# Fitting a helical minibinder to a bacilliredoxin

The chemical problem at this site on a bacterial BrxA/BrxB family bacilliredoxin is that greasy and charged groups lie side by side. Methionines and prolines share a largely helical surface with glutamates and arginines, so a binder has to cover nonpolar patches without stranding a charge. All structures and binding effects here were computed, and none was measured.

Target: MQTFRYNPMAVQPMREELTRLGFEELLTPDDVDRALDEPRGTLLMVVNSVCGCSAGAARPGVRLALQHATRPDRLVTVFAGMEVDATDRARSRFTGYAPSSPQIALFKNGQLVHMLERGDIQGRSADAVAVELRSAFDKHCGPVAVG

Starting binder: NFLRDFRLFLDYFEALLSQYLRARDSGRDEMREYYRENLERYAKYFLEFYRENRREFIEFFFQ

A model of the two together, with the target as the first chain:
């Protein structure tokens, strides 16, 4: 288990990129369990990180995707390398996927239904990430009521 | 570790600036403004980091 943390000032603006979009930060394993044990609805979880593809593709891609009419009911995030135990707990729920950073996971009714791993994000534009996320939202999330 | 933290700040700045410039060049005004705001927030945290690590900066650049 990794016990080292990044400098809080270095990562705070990266956290704010998501919290300003309405993401709730999950800071402990209990926070993760409460979020993922919800039996109904859709939830988008972002494993945030300091890496360049988070900054250049994952976070901006999520921002673009959330402008879509169809979107998840809940938005949550864990920060790899900061909330290590919460991140480990979130990853234990990504059945069939190894840990990677970043990761973007969509849950429907408590079940993992779509995953973008680092390999799906690295080398792609924010627009490409957003296209894939919007497609997943259309497939698994109902339209959000206009207005 | 000062050098690791400083590199994180530099990498983040470069990523934000790159995204800002792409949005500007593509005429995507909302995204351009989003990254401008992120750069502004970045600057606040970087200044705080500088103030807390002034000695390390001086040693790194001017020893």
């Amino acid at each position: 288990m990794q016990t080292f943390r990044y400098n809080p000032m270095a990562v705070q603006p990266m956290r704010e990129e998501l919290t300003r979009l309405g993401f709730e930060e999950l800071l402990t394993p209990d926070d993760v369990d409460r979020a993922l044990d919800e039996p109904r609805g859709t939830l988008l979880m972002v494993v945030n990180s300091v890496c360049g593809c988070s900054a250049g593709a994952a976070r901006p891609g999520v921002r673009l995707a959330l402008q879509h009419a169809t979107r998840p009911d809940r938005l949550v995030t864990v920060f790899a390398g900061m909330e290590v135990d919460a991140t480990d707990r979130a990853r234990s729920r990504f059945t069939g996927y190894a840990p990677s950073s970043p990761q973007i996971a969509l849950f429907k009714n408590g079940q993992l239904v779509h995953m973008l791993e680092r390999g799906d994000i690295q080398g792609r534009s924010a627009d490409a990430v957003a296209v894939e996320l919007r497609s997943a939202f259309d497939k698994h999330c109902g339209p959000v009521a206009v207005g | 570790n000062f050098l690791r933290d400083f590199r994180l700040f530099l990498d983040y700045f470069e990523a934000l600036l790159s995204q800002y410039l792409r949005a500007r060049d593509s005429g995507r005004d909302e995204m351009r403004e989003y990254y401008r705001e992120n750069l502004e927030r970045y600057a606040k945290y970087f200044l705080e980091f500088y103030r807390e690590n002034r000695r390390e900066f001086i040693e790194f650049f001017f020893q």

The binder began with two helices against the target. Each design was made from the best design so far and compared with it.

## R28L/Y45H/E48D

With R28L/Y45H/E48D, computed binding went down sharply. The binder's loop lost its salt bridge from R28 to target D127. On the second helix, H45 kept the hydrogen bond to target E16 but packed less broadly, and the shorter D48 hardly reached target M9. Any of these losses could have contributed.

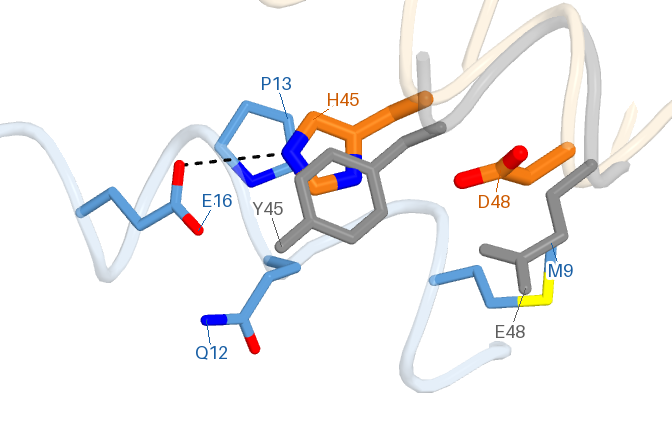
Y45H and E48D beside target M9, Q12, P13 and E16, with old side chains gray, new ones orange and target residues blue. These views use one predicted model apiece and draw its polar contacts as dashes; the text counts only contacts that most of the models share.

## F13H

F13H was predicted to be tolerated, with no clear gain. Neither ring made steady contact with the target from this first-helix position, which probably explains the indifference. The swap was not kept.

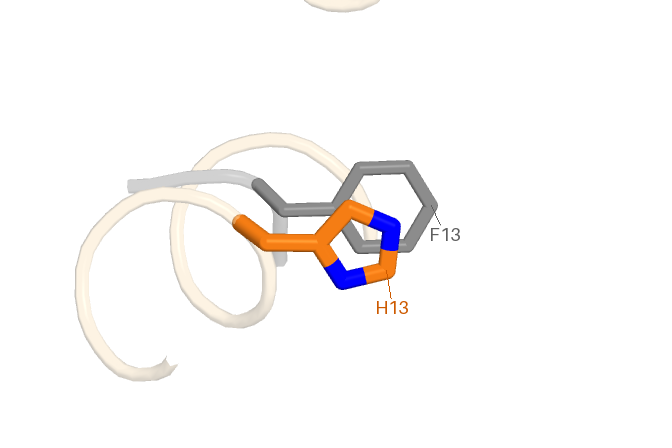
F13H, with no target residue near enough to draw.

## F9M

F9M left predicted affinity about level. The binder's phenylalanine had covered target M9 and A10, while methionine retained only A10. New contacts nearby, including binder L8 against target M14, may have compensated. The starting design remained the best so far.

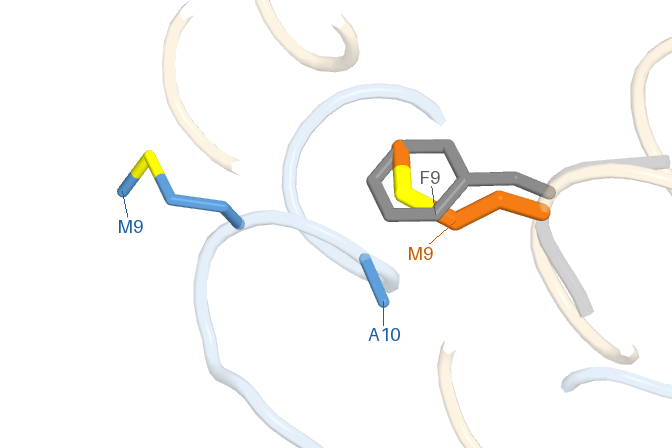
F9M beside target M9 and A10.

## L16Q/E30Q/N38R

L16Q/E30Q/N38R was expected to hurt. Binder Q30 gave up the salt bridge to target R63 and the hydrogen bond to Q67. Binder R38 paired with target E16 but also approached R20, so repulsion may have offset that gain. Position 16 had little contact to lose.

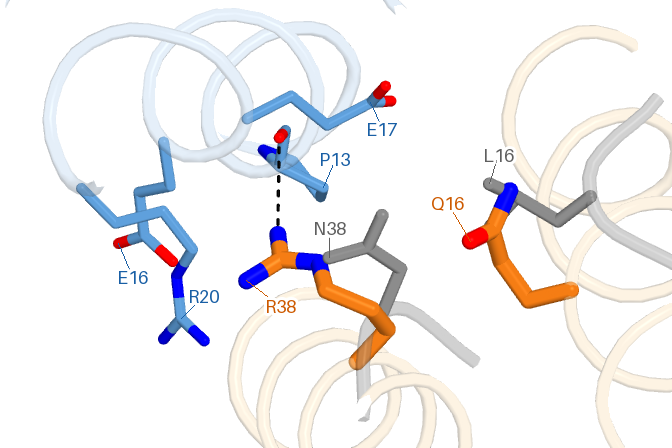
N38R and L16Q with target P13, E16, E17 and R20.

## A15I/M31L/Y45W

Predicted affinity rose with A15I/M31L/Y45W, and all three swaps were carried forward. Binder I15 reached target G52 and A55, small residues that leave room for a larger partner. Binder W45 extended its packing to target M9 while still hydrogen bonding to E16, whereas L31 lost the contact with target L64. Broader nonpolar coverage plausibly helped, though no swap was tested alone.

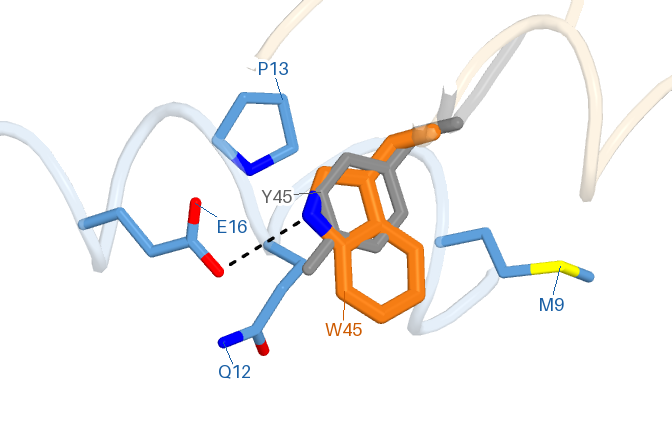
Y45W beside target M9, Q12, P13 and E16.

## R4E/R41Q/F49M

R4E/R41Q/F49M was far less likely to bind, by the model, and no reliable complex emerged. Binder R4 had rested on target F4 and Y6, R41 had paired with target E16, and F49 had only grazed the surface. Without a pose, the cause stayed unclear.

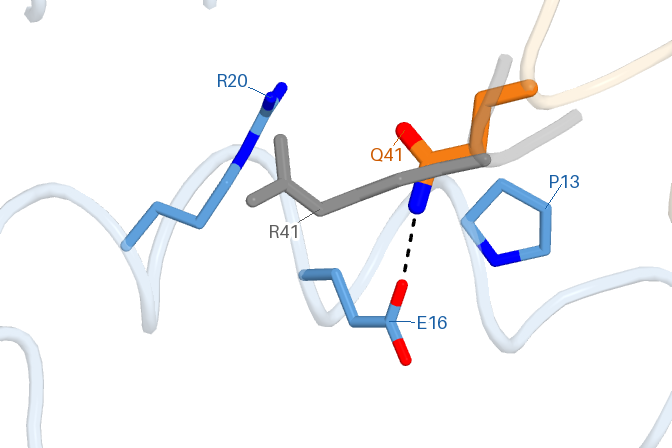
R41Q with target P13, E16 and R20.

## R4F/D5E/R41E

R4F/D5E/R41E was predicted to be very damaging. The swaps near the binder's N terminus preserved contact with target Y6 and N7. Binder E41, however, replaced a salt bridge to target E16 with two neighboring negative charges, making it the likeliest culprit.

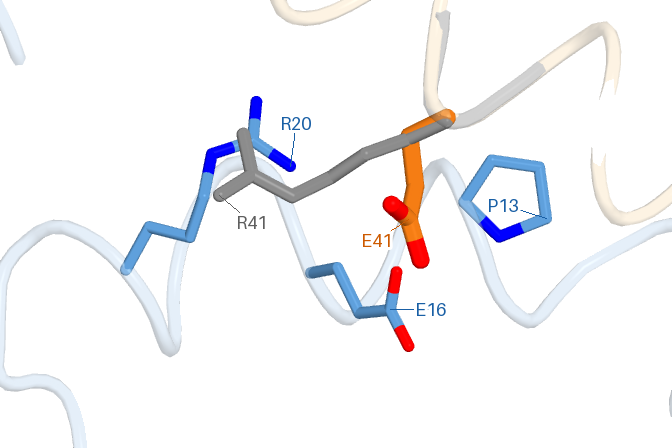
R41E with target P13, E16 and R20.

## L21R

Predicted affinity fell steeply with L21R. Neither side chain touched the target steadily, yet binder I15 came away from target G52 and A55, and binder Y12 from target P13. The leucine may have supported the binder's own fold, which a charge could disturb.

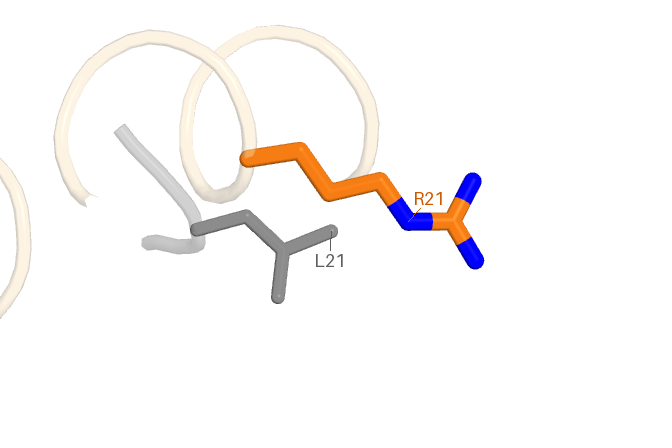
L21R, with no target residue close enough to show.

## Y12E/L16M/E37D

Y12E/L16M/E37D was expected to hurt badly. Binder Y12 had packed against target P13, M14 and A55 and hydrogen bonded to E17 and the P13 backbone. Glutamate kept only M14 and gained a salt bridge to target R59, apparently a poor trade. The other two positions had been marginal contacts.

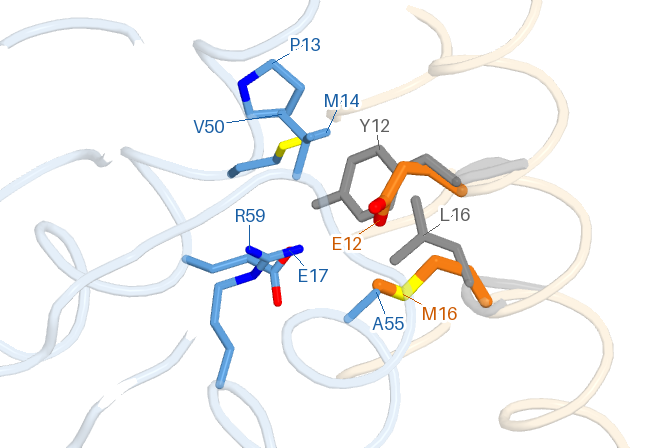
Y12E and L16M with target P13, M14, E17, V50, A55 and R59.

## E37P

E37P drove computed binding far down. Binder E37 had only brushed target R20, but the effects spread: binder F9 left target M9 and A10, and binder E30 lost target R63. Proline cannot donate a backbone hydrogen bond and probably distorted the second helix.

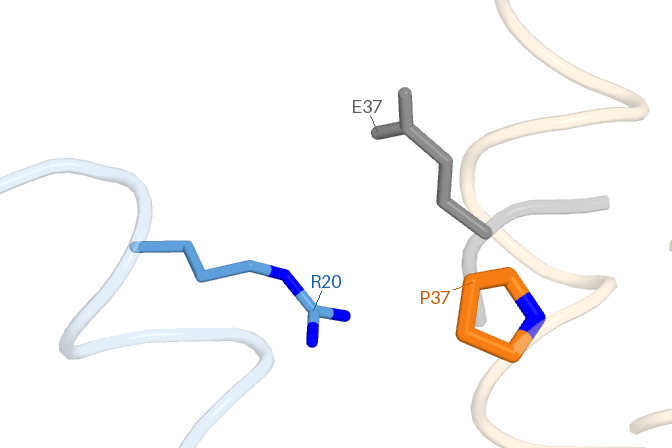
E37P beside target R20.

## R4K/L8V/Y42H

R4K/L8V/Y42H made little predicted difference and was not kept. Binder K4 still lay against target Y6 and hydrogen bonded to the R5 backbone. Binder V8 exchanged target V50 for A10, and position 42 stayed peripheral. Broadly similar chemistry seemed sufficient here.

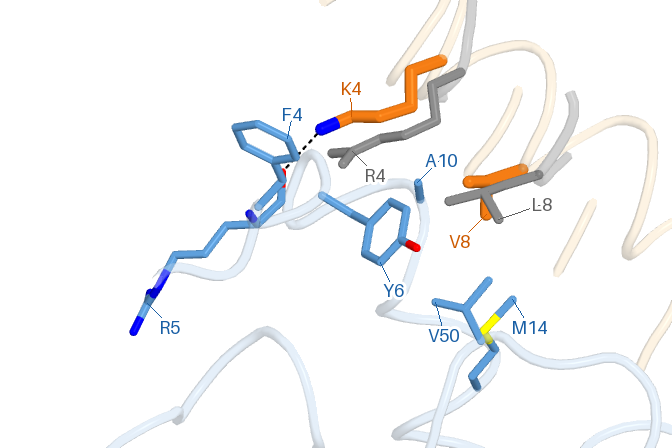
L8V and R4K with target F4, R5, Y6, A10, M14 and V50.

## R4V/F9V/Y12Q

The model made R4V/F9V/Y12Q much less likely to bind. Both valines lost steady target contact, probably for lack of reach. Binder Q12 kept target M14 and found the V50 backbone, but abandoned P13, E17 and A55. The first helix had given up much of its footprint.

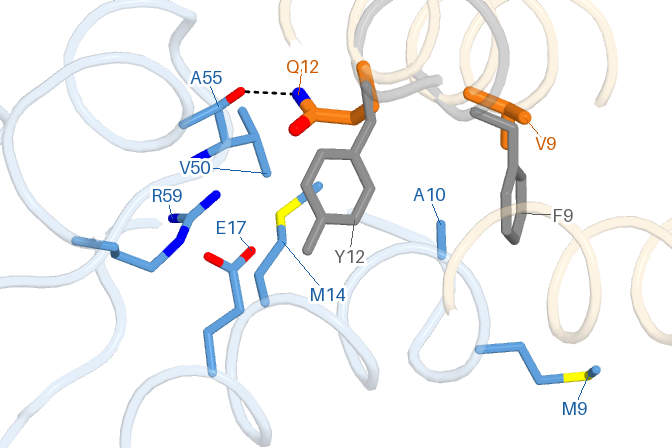
Y12Q and F9V with target M9, A10, M14, E17, V50, A55 and R59.

## F49H

F49H alone was predicted to be severely damaging and left no dependable pose. The binder's phenylalanine had only skimmed target N7 and M9, so its contacts did not explain this. It may have stabilized the binder's core, which would also fit the earlier result involving F49M.

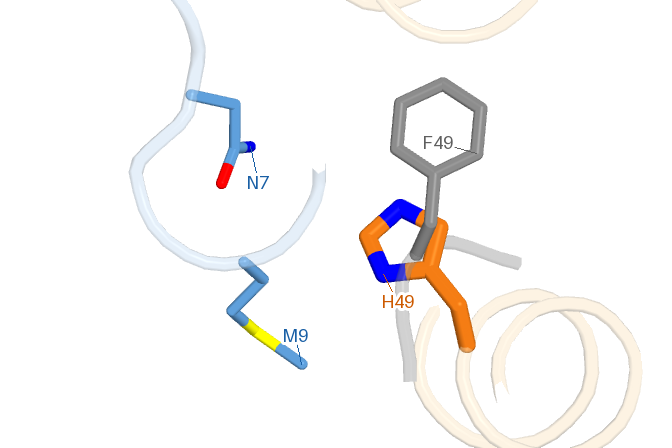
F49H beside target N7 and M9.

## R41T

R41T was predicted to be advantageous and was carried forward. The binder's arginine had paired with target E16 at the price of lying near R20. Threonine packed on target P13 and E16 and hydrogen bonded to R20. A small neutral residue seemed to suit a spot between opposite charges. Glutamine was neutral too, but had been tried only alongside other swaps.

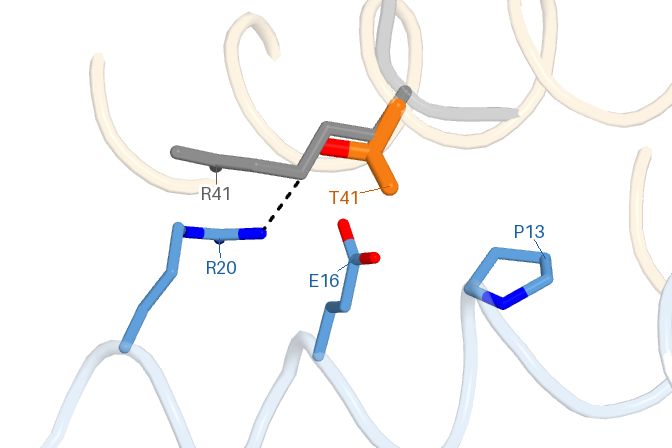
R41T with target P13, E16 and R20.

## Y35V/E37P/E52V

Computed binding went down with Y35V/E37P/E52V. Binder V35 no longer reached target P60, and P37 could not keep the salt bridge that E37 had by then formed with target R20. Binder V52 still touched target M9. The lost contacts and a proline within the helix were all plausible causes.

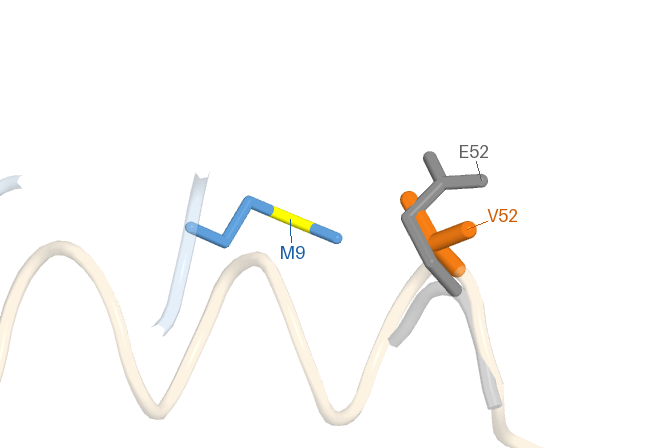
E52V beside target M9.

## W45D

With W45D, predicted affinity plunged and the model could not place the binder reliably. Tryptophan had covered target M9, Q12 and P13 and hydrogen bonded to E16. Aspartate offered little nonpolar surface and would probably have repelled that glutamate.

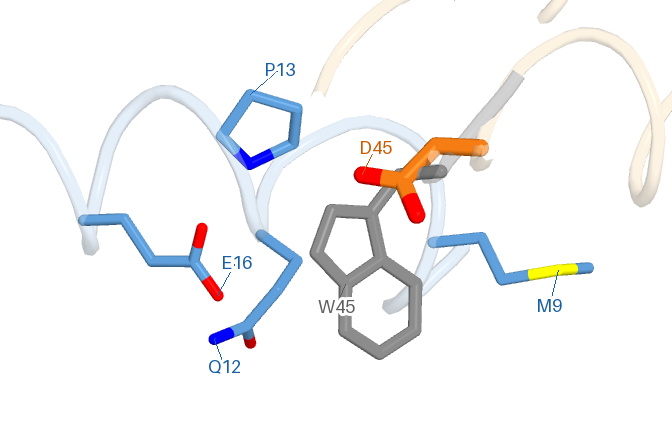
W45D with target M9, Q12, P13 and E16.

## F9L

F9L was expected to help, and it joined the best design so far. Leucine touched only target A10, but binder W45 gained packing on target E16 and binder F49 on target N7. Its shape may have let these neighbors settle. Methionine had shown the same direct contact without a gain, though in an earlier background, so that contact alone did not explain the result.

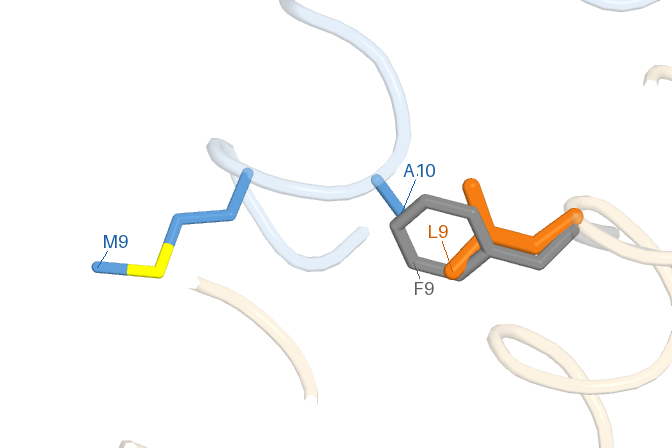
F9L beside target M9 and A10.

## E30V/N38A/E48K

E30V/N38A/E48K raised predicted affinity, and all three swaps were kept. Binder V30 packed against target Q67 instead of hydrogen bonding to it. Binder A38 stayed on target E17 but lost the bond to R20, and K48 kept target M9. Binder Y34 gained packing and a hydrogen bond with target E17, perhaps using room freed by alanine, though the swaps' effects could not be separated.

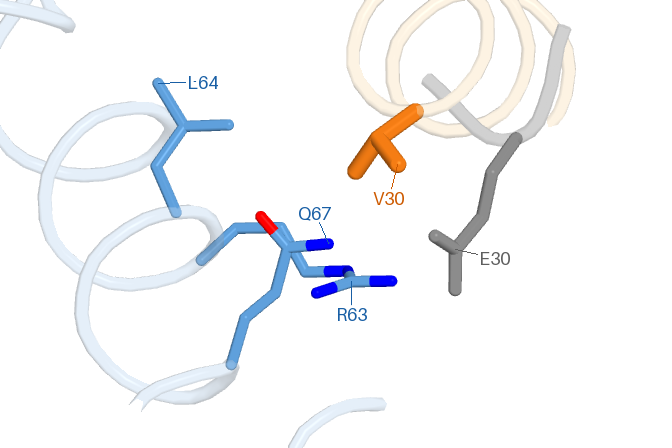
E30V with target R63, L64 and Q67.

## L31N/E37R/E52S

L31N/E37R/E52S was predicted to do substantial damage. Binder N31 traded nonpolar packing on target L64 for a hydrogen bond to R63. Binder R37 replaced the salt bridge to target R20 with a like charge that hardly touched it. Since S52 still met target M9, the first two swaps looked more responsible.

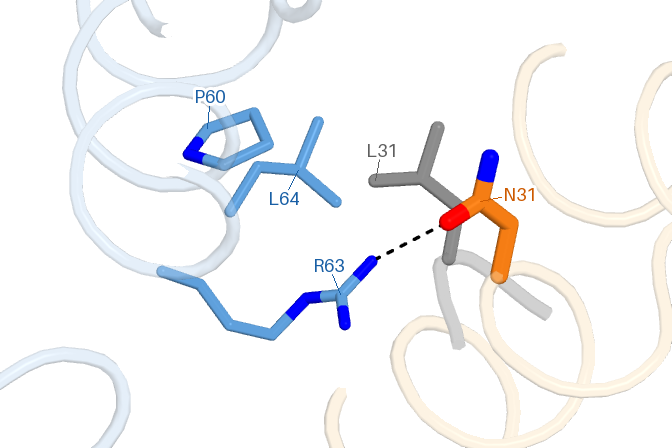
L31N with target P60, R63 and L64.

## The overall best design

The best design carried F9L/A15I/E30V/M31L/N38A/R41T/Y45W/E48K. It had a confidently modelled interface and was predicted to bind far better than the start.

Final binder: NFLRDFRLLLDYFEILLSQYLRARDSGRDVLREYYREALETYAKWFLKFYRENRREFIEFFFQ

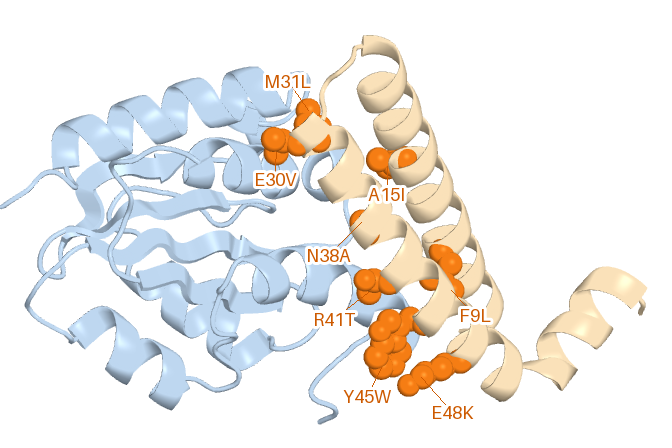
The final complex, with the target pale blue, the binder pale orange and side chains changed from the start as orange spheres.

## What this target wants

The predictions favored an interface built around large aromatics that both pack and hydrogen bond. Binder Y12 covered target P13, M14 and A55 while bonding to E17, and binder W45 covered target M9, Q12 and P13 while bonding to E16. Binder Y34 and Y35 extended the footprint over target P60.

Around them, the model favored aliphatic side chains: binder L8 by target Y6 and V50, L9 on target A10, I15 against target G52 and A55, and V30 and L31 by target Q67 and L64. Near target E16, E17 and R20, it preferred a small neutral threonine at binder position 41, and accepted alanine at 38. The remaining salt bridges joined binder R28 to target D127 and binder E37 to target R20.

The predictions argued against acids at binder positions 41 and 45, losing the ring at 12, and proline within the second helix. They also favored preserving binder L21 and F49, where single polar swaps were very costly despite little or no direct contact with the target.